# Mutating a minibinder against TFB5

The target is TFB5, a small subunit of the general transcription and DNA repair factor IIH. The binder is a 94-residue miniprotein.

Target sequence: MVNAIGGVLIECDPAIKQFILFLNKKHGNRIVLFDLDETHIFVEENQTELIQQELDKLIEENAYTCNQQK

Starting design: SYVRQFRILRRIVAKLMRALGAEPPFNPKVDPEFSSDAEEAANIAYLIGIIEDVHARFAGGKSKKASAAERKRLLRRLKNVIELLRLMYPAVAN

Predicted complex (target, then binder):
Amino acid sequence: MVNAIGGVLIECDPAIKQFILFLNKKHGNRIVLFDLDETHIFVEENQTELIQQELDKLIEENAYTCNQQK
Amino acid sequence: SYVRQFRILRRIVAKLMRALGAEPPFNPKVDPEFSSDAEEAANIAYLIGIIEDVHARFAGGKSKKASAAERKRLLRRLKNVIELLRLMYPAVAN
Repeated sequence: MVNAIGGVLIECDPAIKQFILFLNKKHGNRIVLFDLDETHIFVEENQTELIQQELDKLIEENAYTCNQQK
Repeated sequence: SYVRQFRILRRIVAKLMRALGAEPPFNPKVDPEFSSDAEEAANIAYLIGIIEDVHARFAGGKSKKASAAERKRLLRRLKNVIELLRLMYPAVAN
């Protein structure tokens, strides 16, 4: 099976990092390989699509609630 | 690919060291350039050595700048950088 370590270094603001850490706990700690500092995290390469999908959902929900105007 | 990540990790190490109250022995704003694979490996090994020395220095709770909880978090992050460096550059791990 897959025994090689493949990952992606992500730079993001602290709020997004905390969201990714939340996703990691929700998914049994199988997303995040290393927490490096407040704005940098190293994640499993095969989990980047999941992270992006969940971020897109978060952004759509916030944009939907914020776009009301006359 | 790995050279860009090494440069980012190098800057992270400097930031973590300063948060502990230690000055890095290198300028984190100057990106290293390597003319050979051997030179790159030597620079990575040098960074690992710096991290190990800082970790040993502050493992006993000697940081005056960081709280005990913050110190423990900073030391764990420094060990994470070593692990990542060794995974990305297996020649240095050998």

The starting design meets the target with helices 1 and 3. From helix 1, I8 rests on target L9, I12 touches target L36, D37 and H40, and K15 forms salt bridges with target D37 and E38.

From helix 3, N80, E83, L84 and L87 surround target F34. N80 also hydrogen-bonds to the backbone of target D35, L84 reaches target L36 and F42, and L87 touches target I5. Binder R77 lies along target D35, L36 and D37 and forms salt bridges with D35 and E38, but sits near the like charge of target K17.

All structures and effects on binding here are a prediction model's presumably reasonable guesses, not measurements. Each step mutates the current lead, the best design up to that point, and is compared with it.

## Step 1: I12R/N80M

Q: What happens with arginine at 12 in helix 1 and methionine at 80 in helix 3?

A: Predicted affinity is far lower, and the starting design stays. No reliable pose emerges, so the new contacts are unknown. Arginine puts a charge where I12 met target L36, and methionine cannot replace the hydrogen bond from N80 to target D35. Either or both could be responsible.

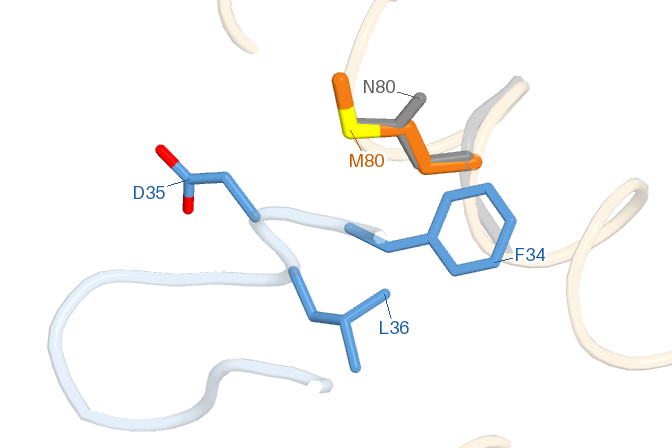
N80M laid onto the earlier pose near target F34, D35 and L36, with the old side chain gray, the new one orange and target residues blue. These views use one predicted model apiece and draw its polar contacts as dashes; a bond that most other predictions lack is treated as absent in the text.

## Step 2: L87F

Q: How does phenylalanine compare with leucine at 87 in helix 3?

A: The variant is a poorer predicted binder and is dropped. L87 touches target I5 and F34, whereas F87 lies against target F42 instead, and binder R77 stops packing on target D35. The new contact apparently does not repay those lost.

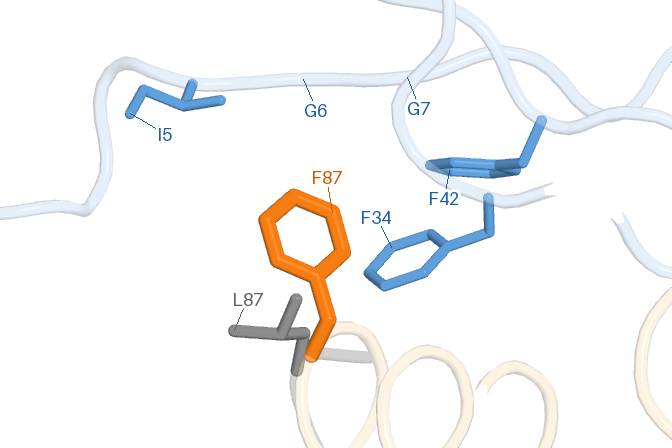
L87F with target I5, F34 and F42.

## Step 3: I12D

Q: What does aspartate do at 12 in helix 1?

A: Computed binding goes down sharply, and the lead is unchanged. The complex cannot be placed with confidence. Aspartate would bring a negative charge next to target D37 and remove a hydrophobic partner for target L36. Both charged replacements have now fared badly, suggesting a nonpolar site, although only this one was tested alone.

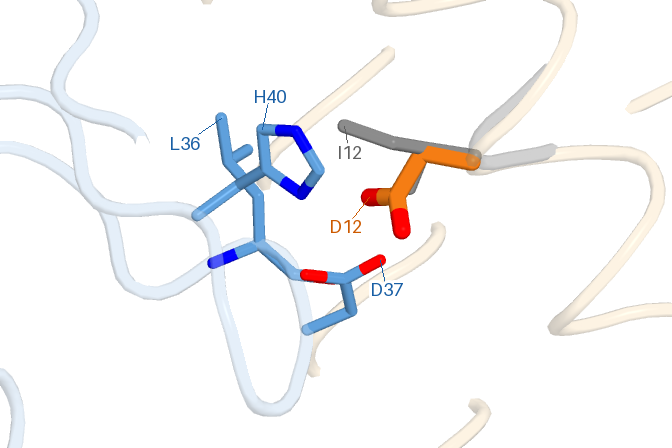
I12D overlaid on the earlier pose, with target L36, D37 and H40.

## Step 4: V81Q

Q: What follows when V81 in helix 3 becomes glutamine?

A: Predicted affinity is lower, so valine stays. V81 only grazes target L36, and the variant has no trustworthy pose. A flexible amide may be awkward beside that leucine, but so marginal a contact does not settle the cause.

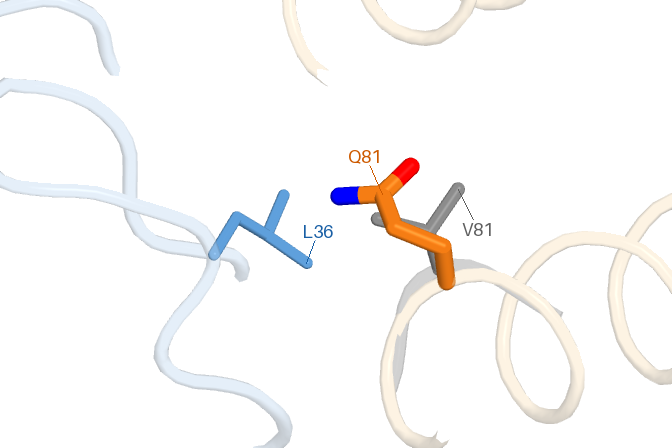
V81Q with target L36.

## Step 5: P90A

Q: What is the effect of alanine in place of P90, near the end of helix 3?

A: This is a better predicted binder and becomes the current lead. Neither residue makes a lasting contact with the target. Elsewhere, binder Y2 and M88 settle onto target I5, while R77 loses its packing on target D35 and L84 on target L36. Proline lacks the backbone NH used in helical hydrogen bonds, so removing it may let this end of the helix sit differently.

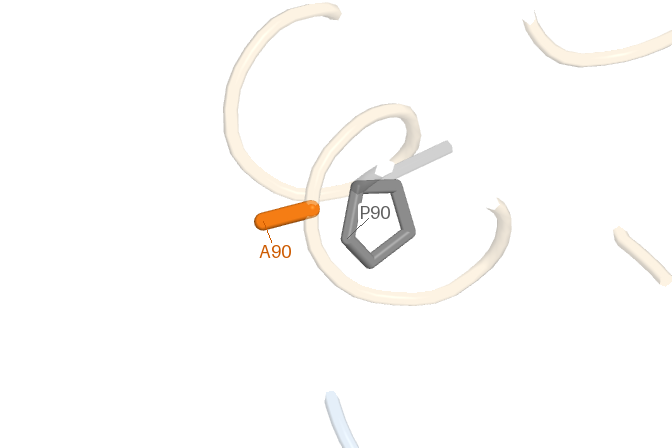
P90A, with no target residue near enough to draw.

## Step 6: Y2L

Q: How does leucine fare at 2, in the binder's N-terminal loop?

A: Computed binding goes down, and tyrosine is retained. Y2 lies against target I5, which L2 hardly reaches. A broad aromatic ring probably covers that isoleucine more easily than leucine can.

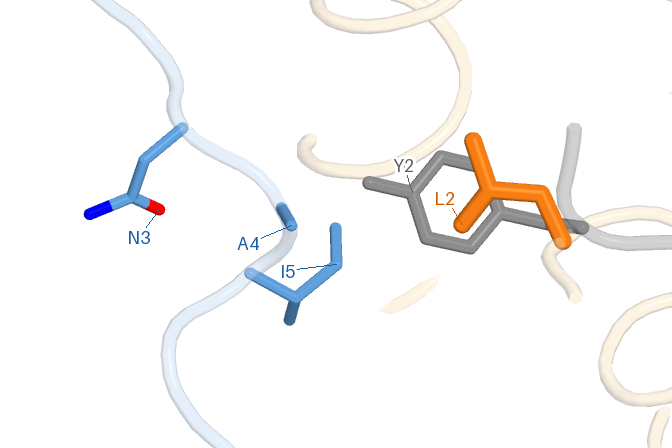
Y2L with target N3, A4 and I5.

## Step 7: Q5M

Q: What comes of replacing Q5 in helix 1 with methionine?

A: Predicted affinity is higher, and M5 joins P90A in the current lead. Glutamine only brushes target L9, but methionine packs against both L9 and F42 of the target. Binder I8 gives up a contact with target H40. A flexible nonpolar chain plausibly suits these hydrophobic strand residues better than an amide of similar length.

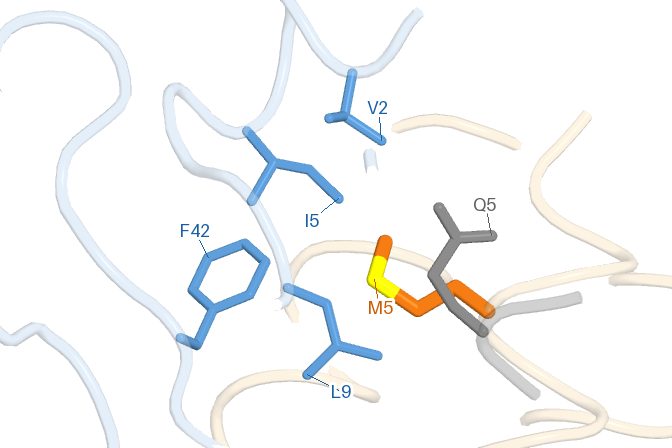
Q5M with target V2, I5, L9 and F42.

## Step 8: N80R

Q: What happens when N80 in helix 3 becomes arginine?

A: The result is a much poorer predicted binder and is discarded. It has no dependable pose. Asparagine both leans on target F34 and hydrogen-bonds to the backbone of target D35. Arginine can donate hydrogen bonds too, but, like the methionine in step 1, it may be too long to reproduce this close fit.

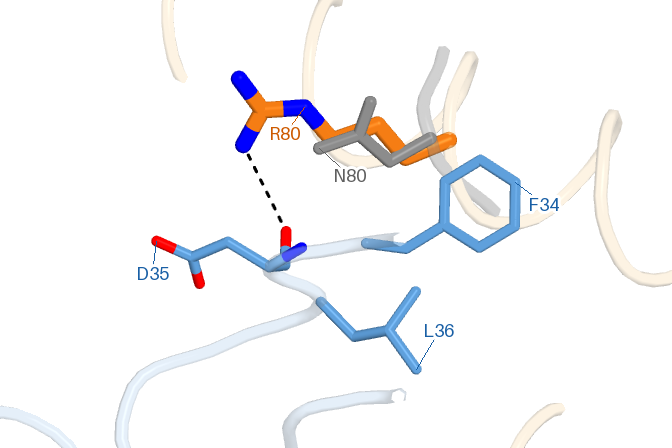
N80R superimposed on the earlier pose, with target F34, D35 and L36.

## Step 9: R77A

Q: What does alanine do in place of R77 in helix 3?

A: Computed binding goes down, so the lead stands. A77 scarcely touches target D35 and L36, and the salt bridges to target D35 and E38 disappear. Binder I12 also loses target L36, while I8 picks up target Q69. Removing the charge near target K17 seems insufficient when so little is left to engage the surface.

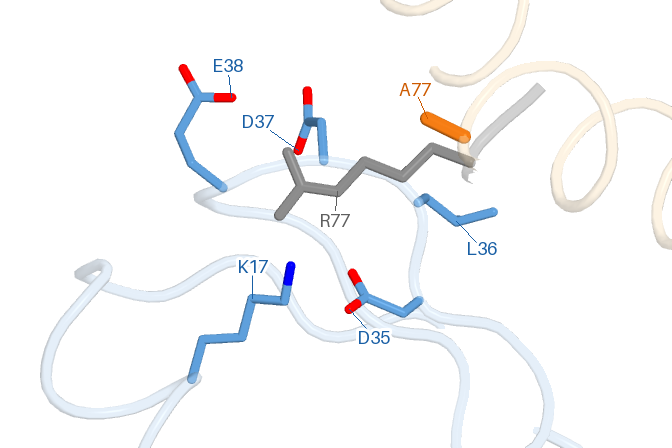
R77A with target K17 and D35 through E38.

## Step 10: R77Q/V81A

Q: How do glutamine at 77 and alanine at 81, a turn apart in helix 3, fare together?

A: They give a better predicted binder, and both are carried forward. Q77 gives up arginine's salt bridges but hydrogen-bonds to target D35 and still packs on target L36. A81, like valine, only grazes that leucine, which now gains a contact from binder L9.

Glutamine may preserve a useful polar contact without placing a positive charge near target K17, and alanine may let the helices settle differently. Neither mutation is tested alone, so the credit belongs to the pair.

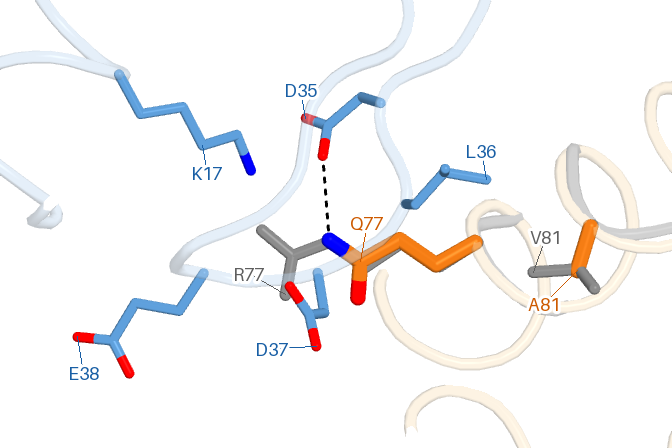
R77Q/V81A with target K17 and D35 through E38.

## Step 11: L16Q

Q: What is the effect of glutamine at 16 in helix 1?

A: Predicted affinity is about the same, and the mutation is not kept. L16 makes only glancing contact with target L36 and D37. Q16 hydrogen-bonds to the backbone of L36, and binder L84 regains its packing on that residue. The new bond may merely repay the cost of taking polar groups out of water.

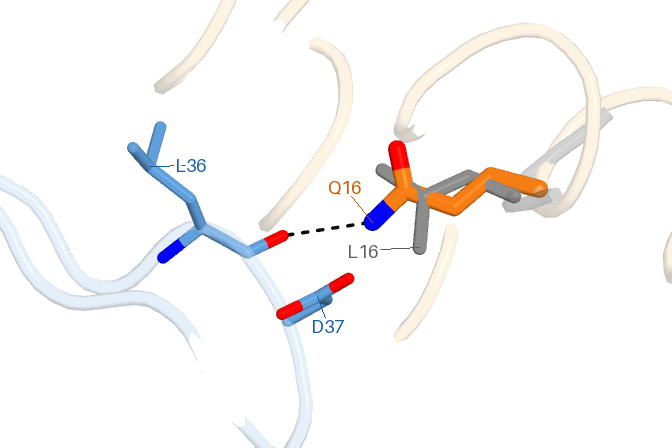
L16Q with target L36 and D37.

## Step 12: Q77W/L87W

Q: What happens with tryptophans at both 77 and 87 in helix 3?

A: Computed binding holds roughly level, and the current lead remains. W77 keeps a hydrogen bond to target D35 and spreads along D35 to E38. W87 retains target I5 and F34 and adds L33 and F42. Binder L84 gains target L36, but M5 loses target L9. The rings can be accommodated, yet their broader contact brings no net gain, and opposing effects could be hidden in the pair.

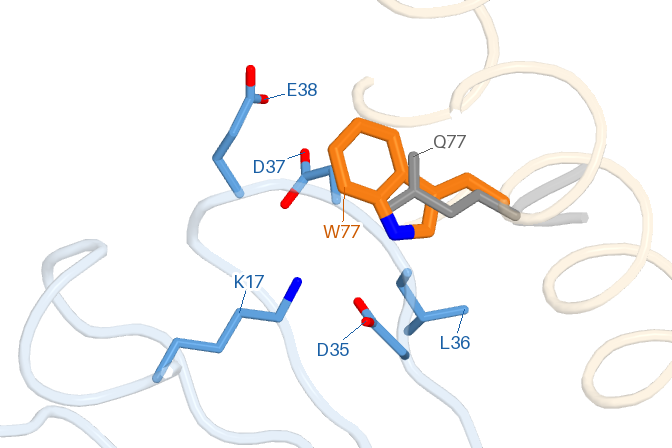
Q77W with target K17 and D35 through E38.

## Step 13: Y2L/L87F

Q: How does the current lead respond to leucine at 2 in the loop with phenylalanine at 87 in helix 3?

A: Predicted affinity is much lower, and neither mutation is adopted. L2 again has little contact with target I5. This time F87 touches target I5 and F34, as leucine does, while binder M5 loses target L9. Each mutation was unfavorable alone in an earlier lead, so their costs may add. The lost contacts of F87 in step 2 cannot be a general explanation for that residue.

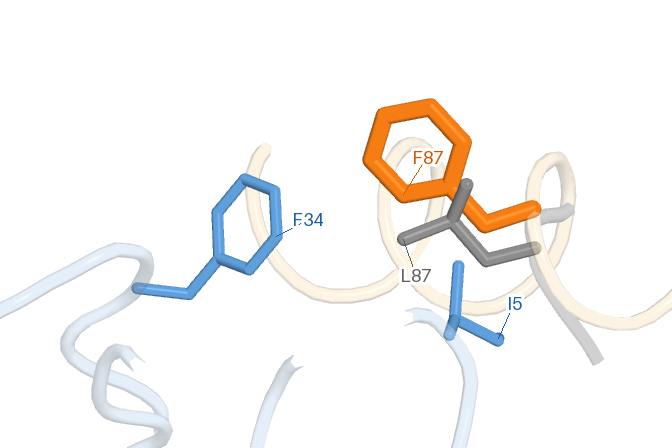
L87F with target I5 and F34.

## Step 14: Y2W/A91R

Q: What comes of tryptophan at 2 and arginine at 91, near opposite ends of the binder?

A: The pair makes a poorer predicted binder and is set aside. W2 rests on target I5 as tyrosine does. A91 has no regular contact, and R91 just skims target N3 and I5. These contacts do not explain the decline or show which mutation causes it.

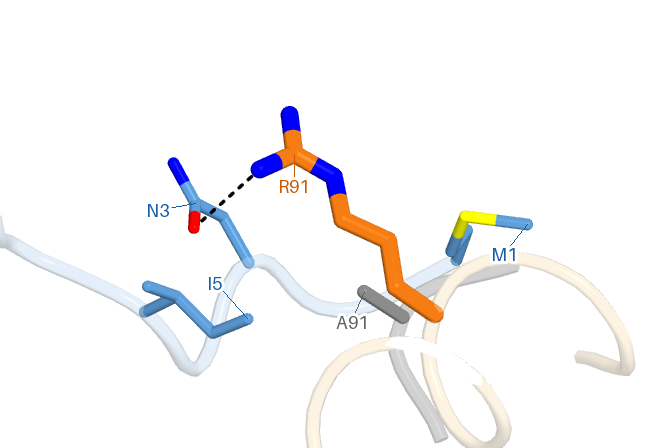
A91R with target M1, N3 and I5.

## Step 15: L84I

Q: How does isoleucine compare with its isomer leucine at 84 in helix 3?

A: Computed binding goes down steeply, so leucine stays. I84 keeps target F34 and F42 and adds L36, but other contacts shift. Binder I12 loses target L36 and D37, Q77 moves its hydrogen bond from target D35 to the backbone of L36, and M5 gains target I5. Isoleucine branches at the beta carbon, next to the backbone, which may change how helix 3 sits and disturb the wider interface.

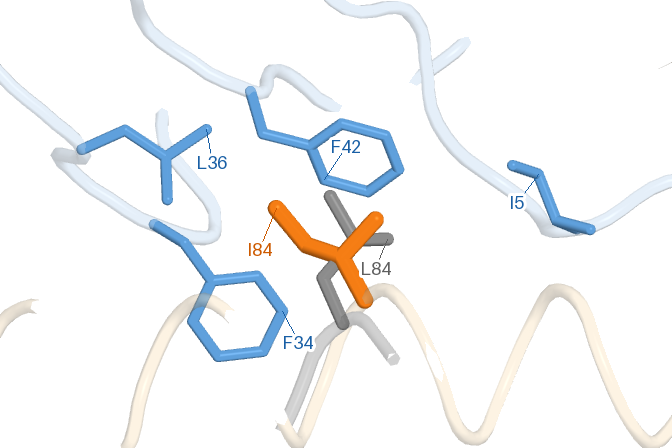
L84I with target I5, F34, L36 and F42.

## Step 16: A90G

Q: What does glycine do at 90 in helix 3?

A: Predicted affinity is essentially unchanged, and alanine is kept. Neither residue holds a contact with the target. Since glycine does about as well, the gain in step 5 probably comes from removing proline rather than from anything special about alanine.

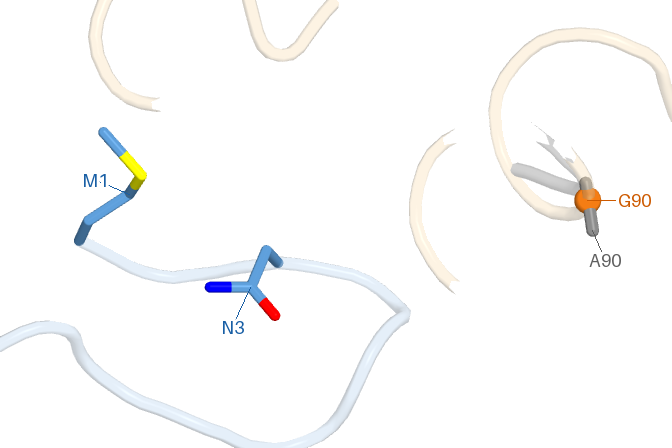
A90G with target M1 and N3.

## Step 17: Y2F/I8T

Q: What follows from phenylalanine at 2 in the loop and threonine at 8 in helix 1?

A: The variant is about as good a predicted binder and does not replace the lead. F2 stays on target I5, and T8 keeps target L9 while adding H40. Binder M88 loses target I5. The tyrosine hydroxyl appears dispensable and position 8 seems to accept some polarity, although the two effects could offset each other.

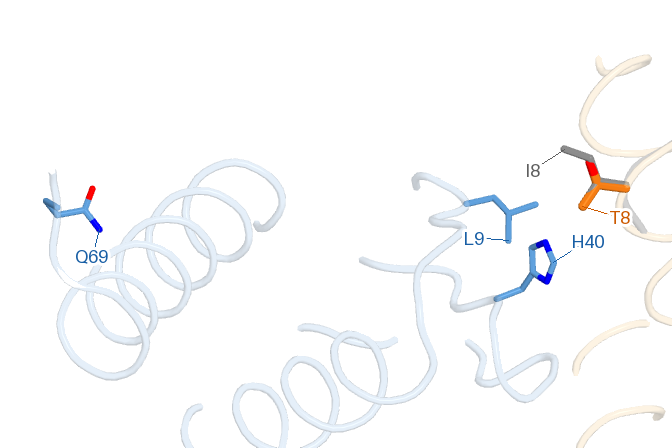
I8T with target L9, H40 and Q69.

## Step 18: L84T

Q: What is the effect of threonine at 84 in helix 3?

A: Predicted affinity is far lower, and L84 remains. No convincing pose is found. Threonine shares isoleucine's beta branch, and it is also smaller and polar, probably a poor partner for the rings of target F34 and F42. Together, the two replacements suggest that shape matters here as well as hydrophobicity.

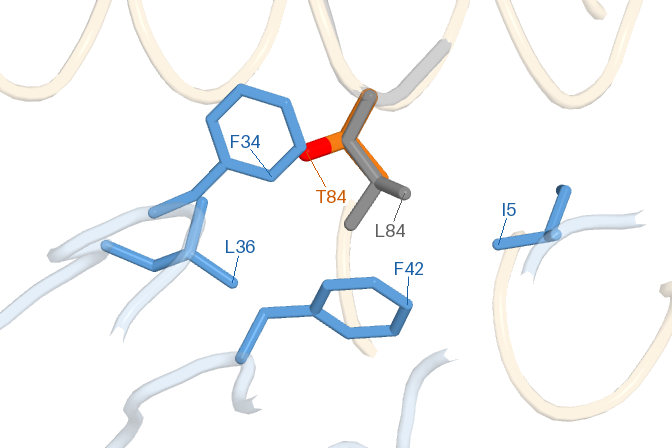
L84T placed on the earlier pose, with target I5, F34, L36 and F42.

## Step 19: A81H

Q: How does histidine fare at 81 in helix 3?

A: Computed binding hardly moves, and alanine stays. H81 packs on target L36, which A81 only brushes. Binder L84 also gains that leucine, while binder L9 and I12 lose it, so one set of contacts seems to replace another. With histidine tolerated in this lead, size alone is unlikely to explain V81Q in step 4.

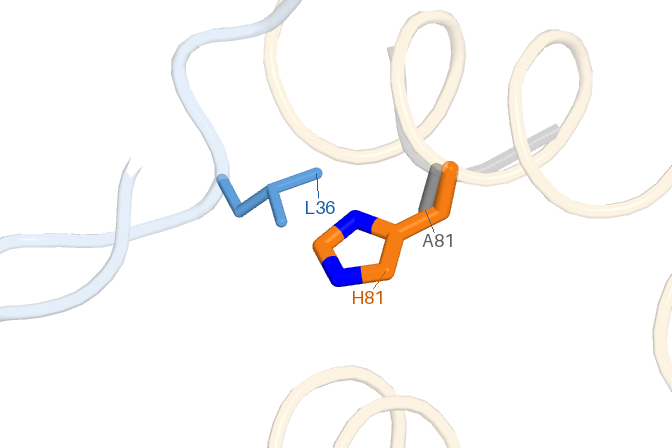
A81H with target L36.

## The resulting design

The best design overall carries Q5M/R77Q/V81A/P90A. It is a far better predicted binder than the starting design, and its interface is modelled with confidence.

Final design: SYVRMFRILRRIVAKLMRALGAEPPFNPKVDPEFSSDAEEAANIAYLIGIIEDVHARFAGGKSKKASAAERKRLLRQLKNAIELLRLMYAAVAN

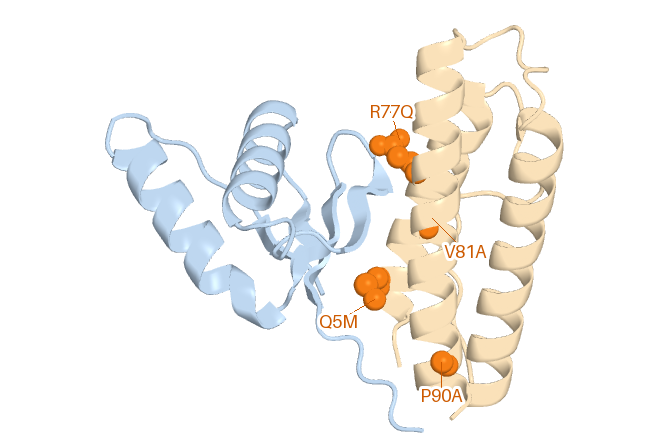
The final complex, with the target pale blue, the binder pale orange and the side chains that differ from the start as orange spheres.

## What this target wants from a binder

The predictions favor well-fitted nonpolar side chains on the target's I5, L9, F34, L36 and F42. Binder L84 and I12 appear central: leucine at 84 meets target F34 and F42, and isoleucine at 12 meets target L36, D37 and H40. Methionine at 5 extends this coverage over target L9 and F42, with support from binder I8, L9 and E83. Around target I5, the favored arrangement is an aromatic ring at binder position 2 with L87 and M88.

Along the target's acidic stretch, the predictions favor asparagine at 80 for the backbone of D35 and, together with alanine at 81, neutral glutamine at 77 for a further hydrogen bond to D35. Binder K15 keeps a salt bridge to target D37, though it was never varied.

The predictions argue against a charge at 12, long side chains at 80, beta-branched residues at 84 and proline at 90. Leucine at 2, alanine at 77, glutamine at 81 and phenylalanine at 87 also lower predicted affinity. Extra contacts, such as those from Q16 or the two tryptophans, do not by themselves raise computed binding, so each mutation is best judged by what happens across the whole interface.